# Nanobody design against a Bacillota HPr protein

This site on an HPr family phosphocarrier protein from Bacillota mixes two kinds of chemistry. Greasy side chains on its helices lie close to positively charged lysines, so a binder has to cover nonpolar surface while accommodating charged groups that prefer water or an acidic partner. The binder here is a 125-residue nanobody. All structures and outcomes are computed rather than measured, so read every effect on binding as a prediction.

Target sequence: MKEITYKIKDKIGIHARPAGLLVKKASEFKSEISLSLGEKTVDAKKIFGVMSLGAKCGDEIRLAINGSDEETAQKELSAFLEENI

Starting nanobody: QVQLQESGGGLVQPGGSLRLSCAASGLPSSDSDMGWFRQAPGKEREFVAMIDGGDGSTDYADSVKGRFTISRDNGKNTVYLQMDSLKPEDTAVYYCAAADDYEPGERVSGVGVSWGQGTQVTVSS

Here is the predicted structure of the unmutated complex.
Amino acid sequence: MKEITYKIKDKIGIHARPAGLLVKKASEFKSEISLSLGEKTVDAKKIFGVMSLGAKCGDEIRLAINGSDEETAQKELSAFLEENI
Amino acid sequence: QVQLQESGGGLVQPGGSLRLSCAASGLPSSDSDMGWFRQAPGKEREFVAMIDGGDGSTDYADSVKGRFTISRDNGKNTVYLQMDSLKPEDTAVYYCAAADDYEPGERVSGVGVSWGQGTQVTVSS
Repeated sequence: MKEITYKIKDKIGIHARPAGLLVKKASEFKSEISLSLGEKTVDAKKIFGVMSLGAKCGDEIRLAINGSDEETAQKELSAFLEENI
Repeated sequence: QVQLQESGGGLVQPGGSLRLSCAASGLPSSDSDMGWFRQAPGKEREFVAMIDGGDGSTDYADSVKGRFTISRDNGKNTVYLQMDSLKPEDTAVYYCAAADDYEPGERVSGVGVSWGQGTQVTVSS
């Protein structure tokens, strides 16, 4: 299992557009990918789940990645977050 | 082409109830997740409720838990939002939404959500 902790920099947070981009990126991988804010955890491959977190600028989110391609997914998702979120 | 038509909005007093309906056509799959979002004047559109297209499980925003209930008919073409114990803070345009699931190798334009036109809910004394 691999994990990413990330502080959101997008001024509006994870609204519909960034949520869609994240889901698209996460769906490239075979690993199970969960996204958490505080105590709430959702499937990072389901857009309404991602949007239900209501994550805002300055919030700290955590991805948990578990599967055959988890090392590649961690690297690519970390880069994706820095570039888009 | 996905089309979503909301109905059931209106004016209601605090403590009252409304039931919203969303008729859907053109869904890419009967297993599409569906949900309700709302947007108050000057605010961002926010999540209200969703129902999973596969197993029918539901989720709600904390602000509406225990007061709102999402449901879906067996044909999966109509989604409902039962809104009880309404408060002035629930005043908003309510949008029905359907998720476009992304599959590897498929190109999906936009953010992967189809939206209805919205129905106004006003809770006022």

Residues are numbered sequentially along each chain, without an antibody numbering scheme. In the starting model, the target's Phe48 is surrounded by binder Asp33, Phe37, Met50, Ala97, Ala99 and Val113. Binder Asp33 and Asp52 form salt bridges with target Lys46, and binder Asp59 pairs with target Lys40.

Each step changes the working design, meaning the best nanobody so far, and is compared with it.

## 1. Positions 52 and 112

Changing aspartate 52 to glutamate in CDR2 and glycine 112 to isoleucine in CDR3 gives a variant that outperforms the start in silico. Both changes enter the working design.

The contacts do not explain the gain. The longer Glu52 gives up the salt bridge and only grazes target Lys46, while Ile112 makes no lasting contact where glycine brushed target Ile47. Isoleucine may restrain the loop, but this pair cannot separate the two effects.

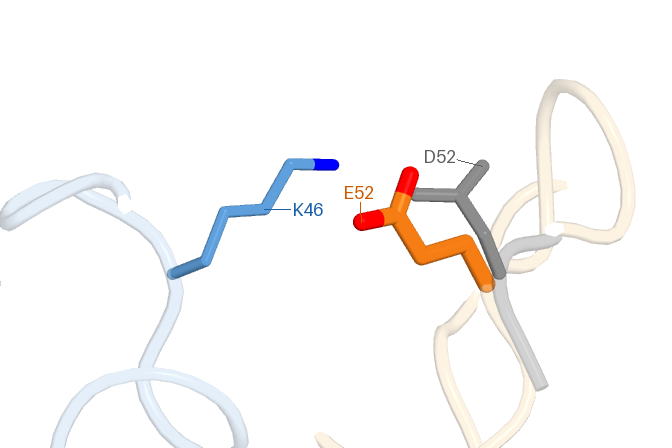
Aspartate 52 to glutamate beside target Lys46, with the old side chain in gray, the new one in orange and target residues in blue. Throughout, dashed lines are the polar contacts of just the one model drawn; the discussion ignores those that don't recur across predictions.

## 2. Positions 59 and 111

With aspartate 59 to glycine in CDR2 and valine 111 to proline in CDR3, the design ranks lower, and neither is kept.

Glycine loses the salt bridge to target Lys40, and proline loses valine's packing on target Val23 and Ile47. The pose shifts: binder Tyr102 now lies against target Val23 and Lys45, hydrogen bonding to the latter's backbone, while binder Trp115 leaves target Met51. The new contacts apparently fail to repay the losses.

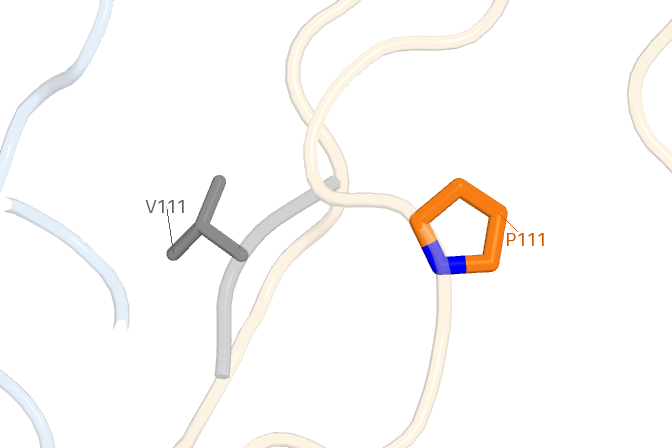
Valine 111 to proline, with the old binder overlaid on the new pose and no target residue near enough to draw.

## 3. Positions 111 and 113

Valine 111 to isoleucine and valine 113 to isoleucine, both in CDR3, together underperform in silico and are dropped.

Each keeps its target partners, Val23 and Ile47 for the first and Ile47 and Phe48 for the second. Binder Phe47 gains contact with target Met51, and binder Asp59 hydrogen bonds to target Ser52. However, binder Asp33 no longer rests on target Phe48, nor binder Trp115 on target Met51, suggesting that the added bulk disturbs neighboring packing.

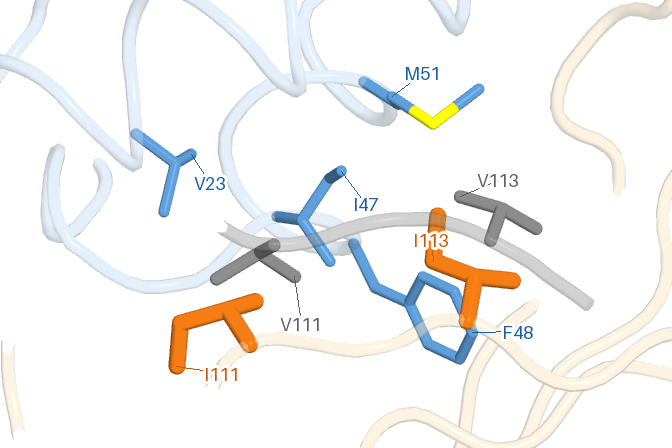
Valines 111 and 113 to isoleucine, shown with target Val23, Ile47, Phe48 and Met51.

## 4. Positions 109 and 113

Serine 109 to isoleucine with valine 113 to leucine, both in CDR3, ranks lower, so the working design stands.

Position 109 trades a glancing contact with target Lys24 for equally faint ones with target Val23, Ser27 and Lys45. Leu113 keeps target Ile47 and Phe48 and also reaches Met51, which binder Trp115 loses. Leucine may simply take space that the tryptophan was using.

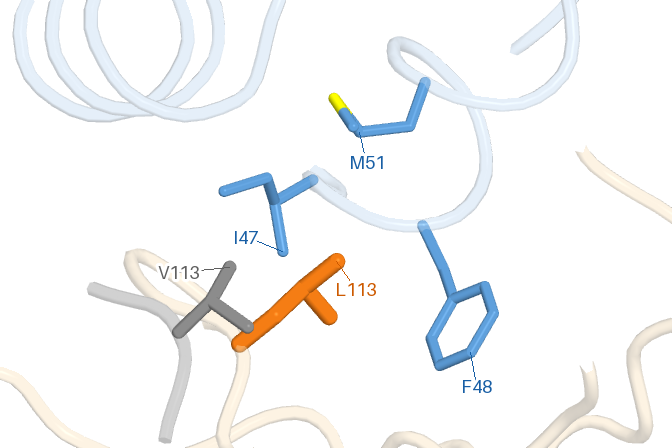
Valine 113 to leucine among target Ile47, Phe48 and Met51.

## 5. Positions 35 and 109

The variant carrying glycine 35 to isoleucine in CDR1 and serine 109 to tyrosine ranks far lower and is discarded.

The original residues lightly touch target Phe48 and Lys24, respectively. The variant cannot be placed on the target with confidence, so its contacts are unknown. Crowding of Phe48 by the branched isoleucine is plausible, though tyrosine could also be responsible.

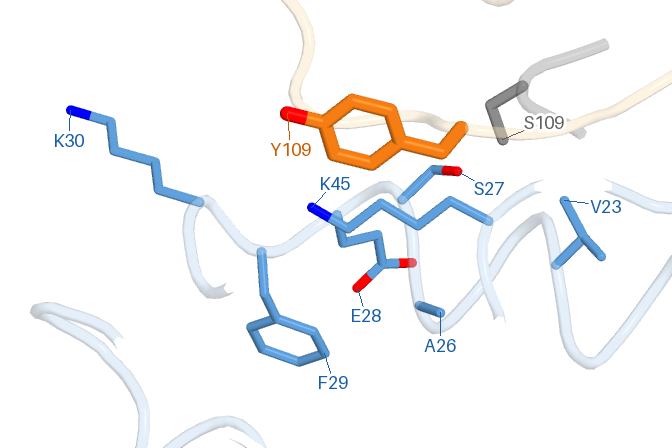
Serine 109 to tyrosine, overlaid on the earlier design's pose, with target Val23, Ala26 through Lys30, and Lys45.

## 6. Positions 34 and 111

Methionine 34 to phenylalanine in CDR1, paired with valine 111 to threonine, underperforms in silico. Both are set aside.

Position 34 stays at the fringe of target Phe48, so the ring adds no evident packing. Threonine, a polar counterpart of valine, holds target Val23 but loses Ile47, and binder Trp115 again parts from target Met51. The cost cannot be assigned to either change.

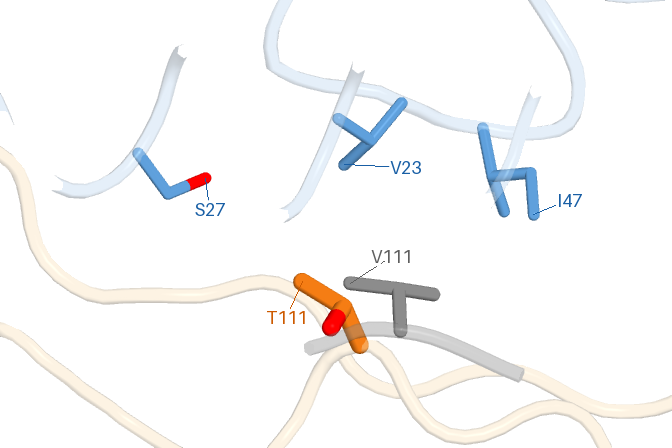
Valine 111 to threonine near target Val23, Ser27 and Ile47.

## 7. Positions 99 and 110

Changing alanine 99 to tyrosine and glycine 110 to tryptophan in CDR3 ranks the design far lower. Neither carries forward.

Ala99 sets its methyl group against target Phe48, and Gly110 skims target Lys24. With both aromatic rings present, no reliable binding arrangement emerges. There may be too little room beside Phe48, or the loop may need glycine's flexibility.

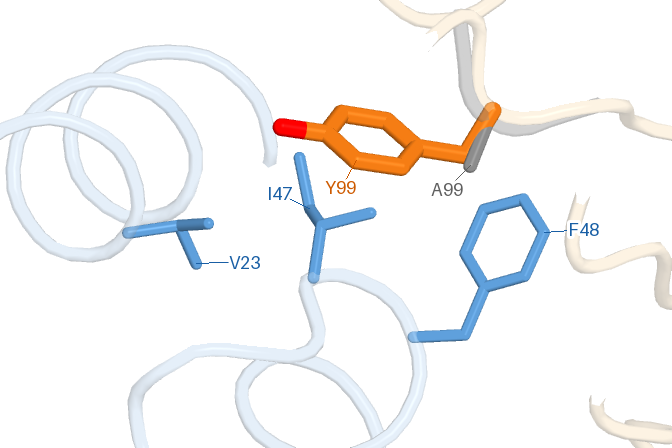
Alanine 99 to tyrosine with target Val23, Ile47 and Phe48.

## 8. Position 110

On its own, glycine 110 to tyrosine underperforms in silico by a wide margin and is rejected.

Tyrosine packs against target Lys24, which glycine only brushed, so the contacts do not account for the drop. Glycine allows backbone angles that other residues resist, and this version of the loop may depend on them.

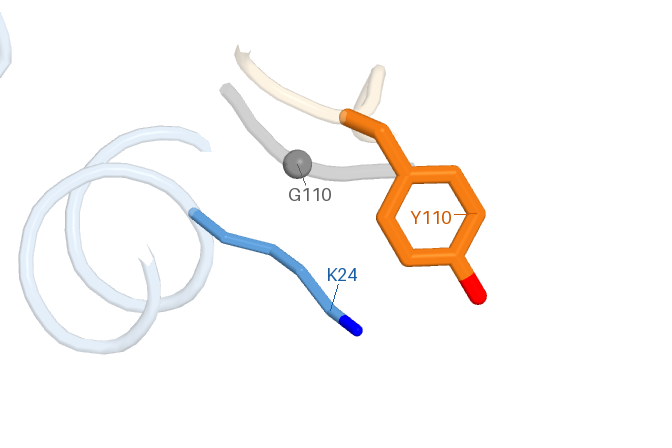
Glycine 110 to tyrosine next to target Lys24.

## 9. Positions 109 and 111

Serine 109 to threonine with valine 111 to serine ranks higher, and both join the working design.

Thr109 loses serine's faint contact with target Lys24. Ser111 exchanges valine's packing on target Val23 and Ile47 for Lys24, which binder Val108 now contacts too. A small polar residue may let the loop settle differently along this helix, although neither change is tested alone.

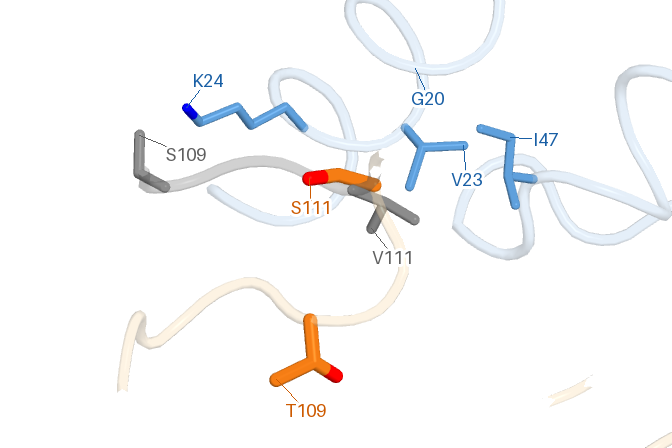
Valine 111 to serine and serine 109 to threonine, with target Gly20, Val23, Lys24 and Ile47.

## 10. Position 35

Glycine 35 to alanine outperforms the working design in silico and is adopted.

Glycine scarcely reaches target Phe48, whereas alanine packs against it. The gain belongs to this change alone, and the added methyl probably fills a small gap beside the ring. The isoleucine of step 5 may have been too large for that gap.

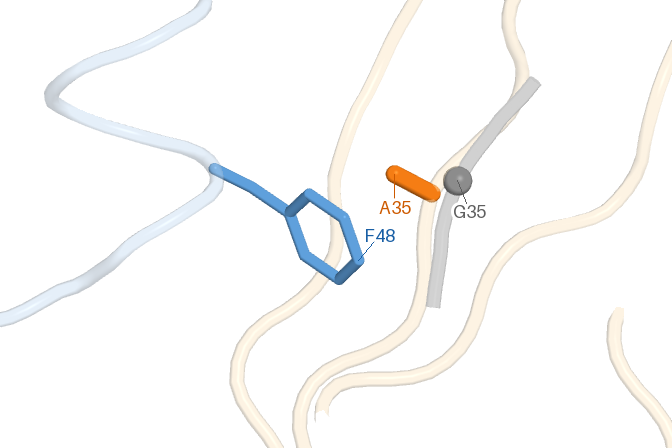
Glycine 35 to alanine beside target Phe48.

## 11. Position 97

Alanine 97 to isoleucine, at the base of CDR3, ranks far lower, and alanine stays.

Isoleucine still contacts target Phe48, but binder Phe37 and Val113 both lose their hold on that ring. The larger side chain seems to overfill the pocket, keeping its own contact at its neighbors' expense.

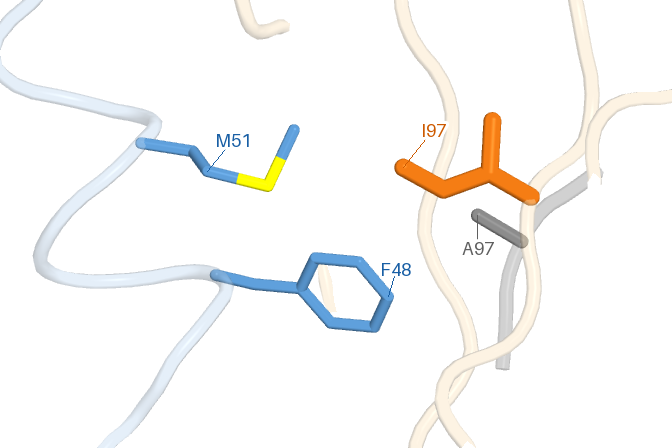
Alanine 97 to isoleucine with target Phe48 and Met51.

## 12. Positions 109 and 110

Threonine 109 to lysine plus glycine 110 to tyrosine underperforms heavily in silico and is not retained.

In the current working model, Thr109 grazes target Val23 and Lys45, and Gly110 grazes target Val23 and Ile47. Neither replacement keeps a stable contact. A positive charge near the target's lysines could be unfavorable, but the tyrosine alone was already costly in step 8.

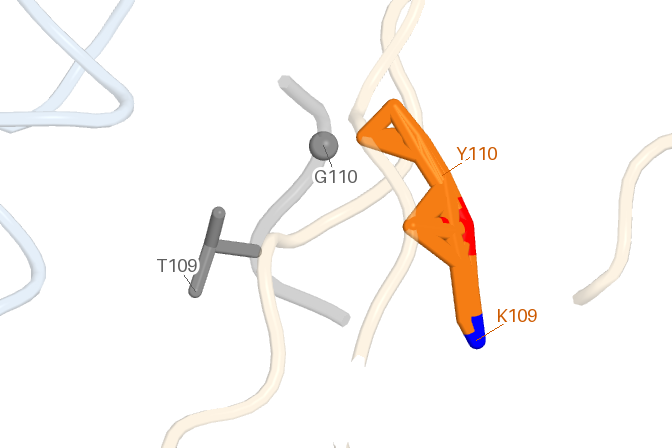
Threonine 109 to lysine and glycine 110 to tyrosine, with the old binder overlaid on the new pose and no target residue within drawing range.

## 13. Positions 110 and 112

Combining glycine 110 to tyrosine with isoleucine 112 to glycine ranks far lower, leaving the working design as it is.

Tyr110 now lies against target Gly20, Val23 and Ile47, while position 112 loses its light touch on Ile47. The extra nonpolar contact does not rescue the design, perhaps because moving the glycine changes the loop's preferred shape.

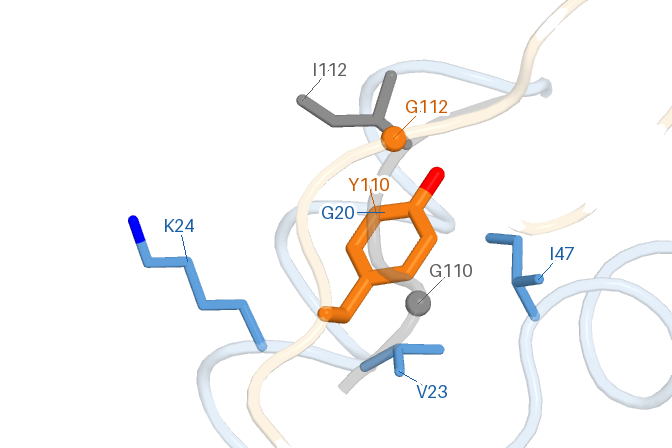
Glycine 110 to tyrosine and isoleucine 112 to glycine, with target Gly20, Val23, Lys24 and Ile47.

## 14. Positions 109 and 111

A far lower rank follows from threonine 109 to aspartate with serine 111 to lysine, and both are dropped.

Ser111, which in the working model now sits against target Gly20, loses that contact as lysine. Asp109 forms no salt bridge and loses threonine's faint contacts. Binder Ile112 instead packs on target Gly20 and Ile47, suggesting that the loop rearranges to keep the charges in water.

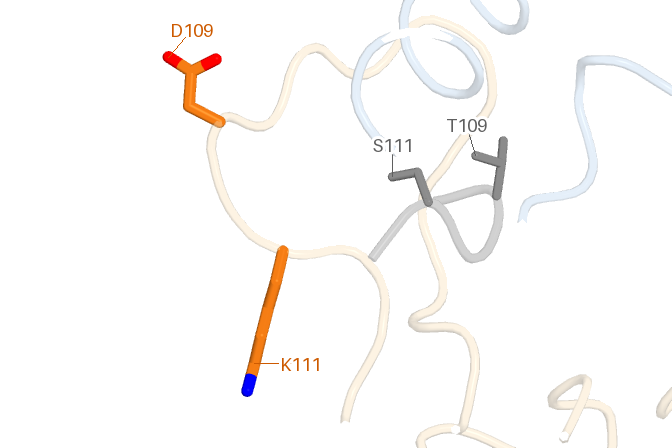
Serine 111 to lysine and threonine 109 to aspartate, with the old binder overlaid on the new pose and no target residue close enough to show.

## 15. Position 109

Threonine 109 to glutamine ranks about level with the working design, which keeps threonine.

Glutamine gives up the marginal contacts with target Val23 and Lys45 at no clear cost, so those contacts probably contribute little.

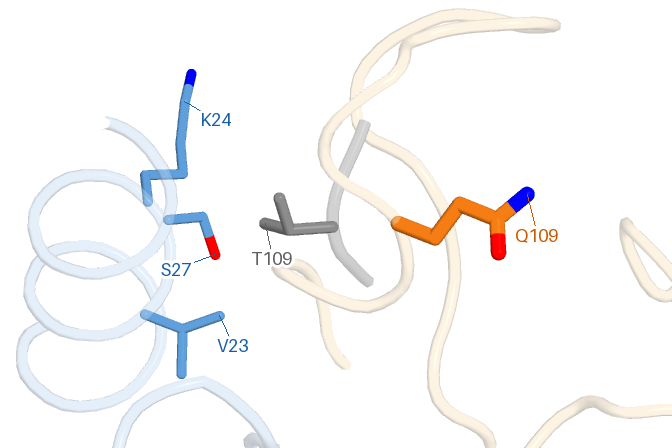
Threonine 109 to glutamine with target Val23, Lys24 and Ser27.

## 16. Positions 106 and 110

Glutamate 106 to lysine in CDR3, together with glycine 110 to tyrosine, leaves the ranking essentially unchanged. The pair is not adopted.

Position 106 has no persistent target contact with either charge. Tyr110 skims target Val23 and Ile47 as glycine did, and binder Ser111 gains packing on Val23. Tyrosine is therefore tolerable in this combination, for reasons the contacts leave unclear.

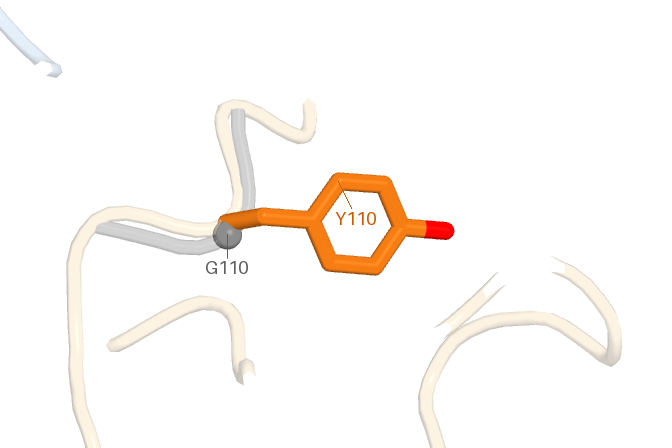
Glycine 110 to tyrosine, with no target residue near enough to draw.

## 17. Position 112

Reverting isoleucine 112 to glycine underperforms sharply in silico, so isoleucine remains.

Both residues only brush target Ile47, so direct contact does not explain the loss. The branched side chain more likely supports the loop's shape. This fits the gain in step 1 and could account for much of the drop in step 13.

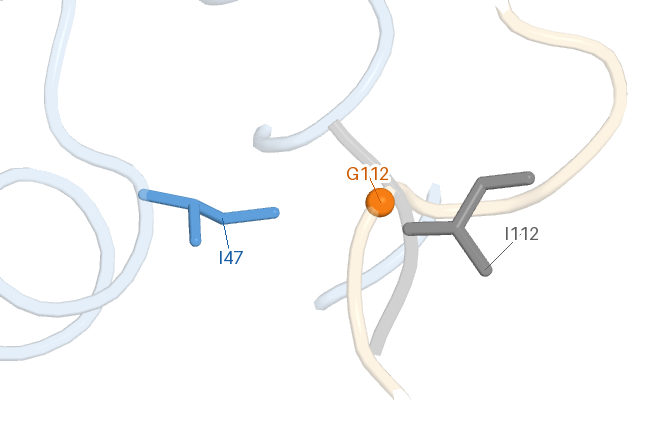
Isoleucine 112 to glycine near target Ile47.

## 18. Positions 112 and 113

With isoleucine 112 to valine and valine 113 to arginine, the variant ranks far lower and is discarded.

Val112 lightly touches target Ile47 and Phe48, but Arg113 loses valine's packing on both. The pose moves, and binder Trp115 separates from target Met51. A long, charged side chain on this nonpolar patch is the likelier cause, though it is not isolated.

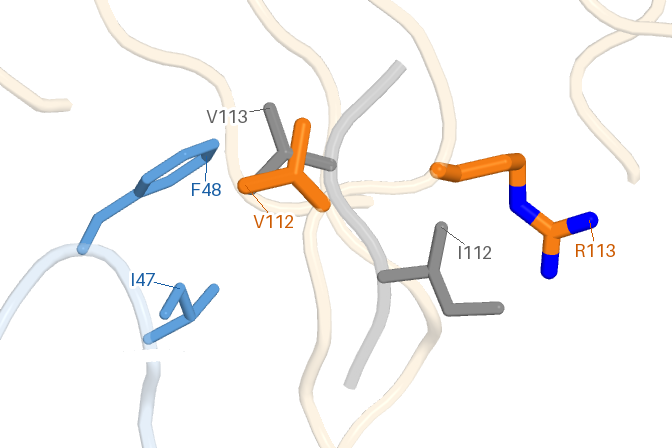
Valine 113 to arginine and isoleucine 112 to valine, with the old binder overlaid on the new pose beside target Ile47 and Phe48.

## The resulting design

The best design is the one from step 10, carrying Ala35, Glu52, Thr109, Ser111 and Ile112. It ranks far higher than the start, and its interface is predicted with confidence.

Final nanobody: QVQLQESGGGLVQPGGSLRLSCAASGLPSSDSDMAWFRQAPGKEREFVAMIEGGDGSTDYADSVKGRFTISRDNGKNTVYLQMDSLKPEDTAVYYCAAADDYEPGERVTGSIVSWGQGTQVTVSS

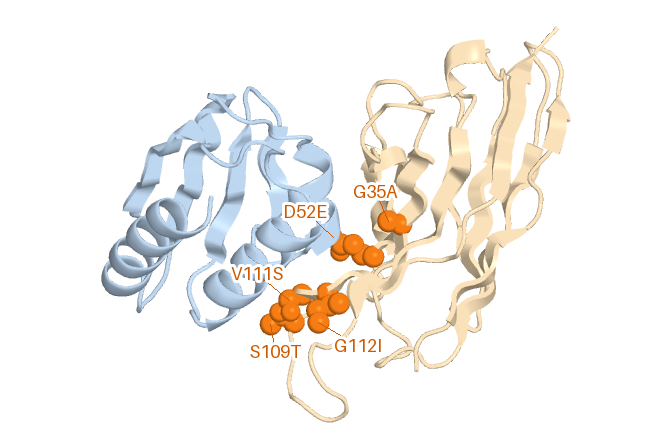
The final complex, with the target in pale blue, the binder in pale orange and side chains that differ from the start as orange spheres.

## What this target wants from a binder

The predictions favor a close-fitting, largely nonpolar pocket for target Phe48. Binder alanines 35, 97 and 99 line it alongside Asp33, Phe37, Met50 and Val113, which also covers target Ile47. Framework Phe37 and Trp115 pack on target Met51, and binder Phe47 on target Ser52. Around this core, binder Asp33 and Asp59 supply negative charges for target Lys46 and Lys40.

In CDR3, the models favor isoleucine over glycine at 112 despite its scant target contact, and a small serine at 111 near target Gly20. Position 109 accepts neutral threonine or glutamine. Glycine is the safer choice at 110, where tyrosine is tolerated only alongside Lys106.

The predictions argue against bulk around Phe48, most directly at binder position 97. Variants with larger residues at 113, or charges at 109, 111 or 113, also rank lower, although always with a second change. Loss of the binder's Trp115 contact with target Met51 is a recurring warning sign, and a new contact elsewhere is no assurance of better predicted binding.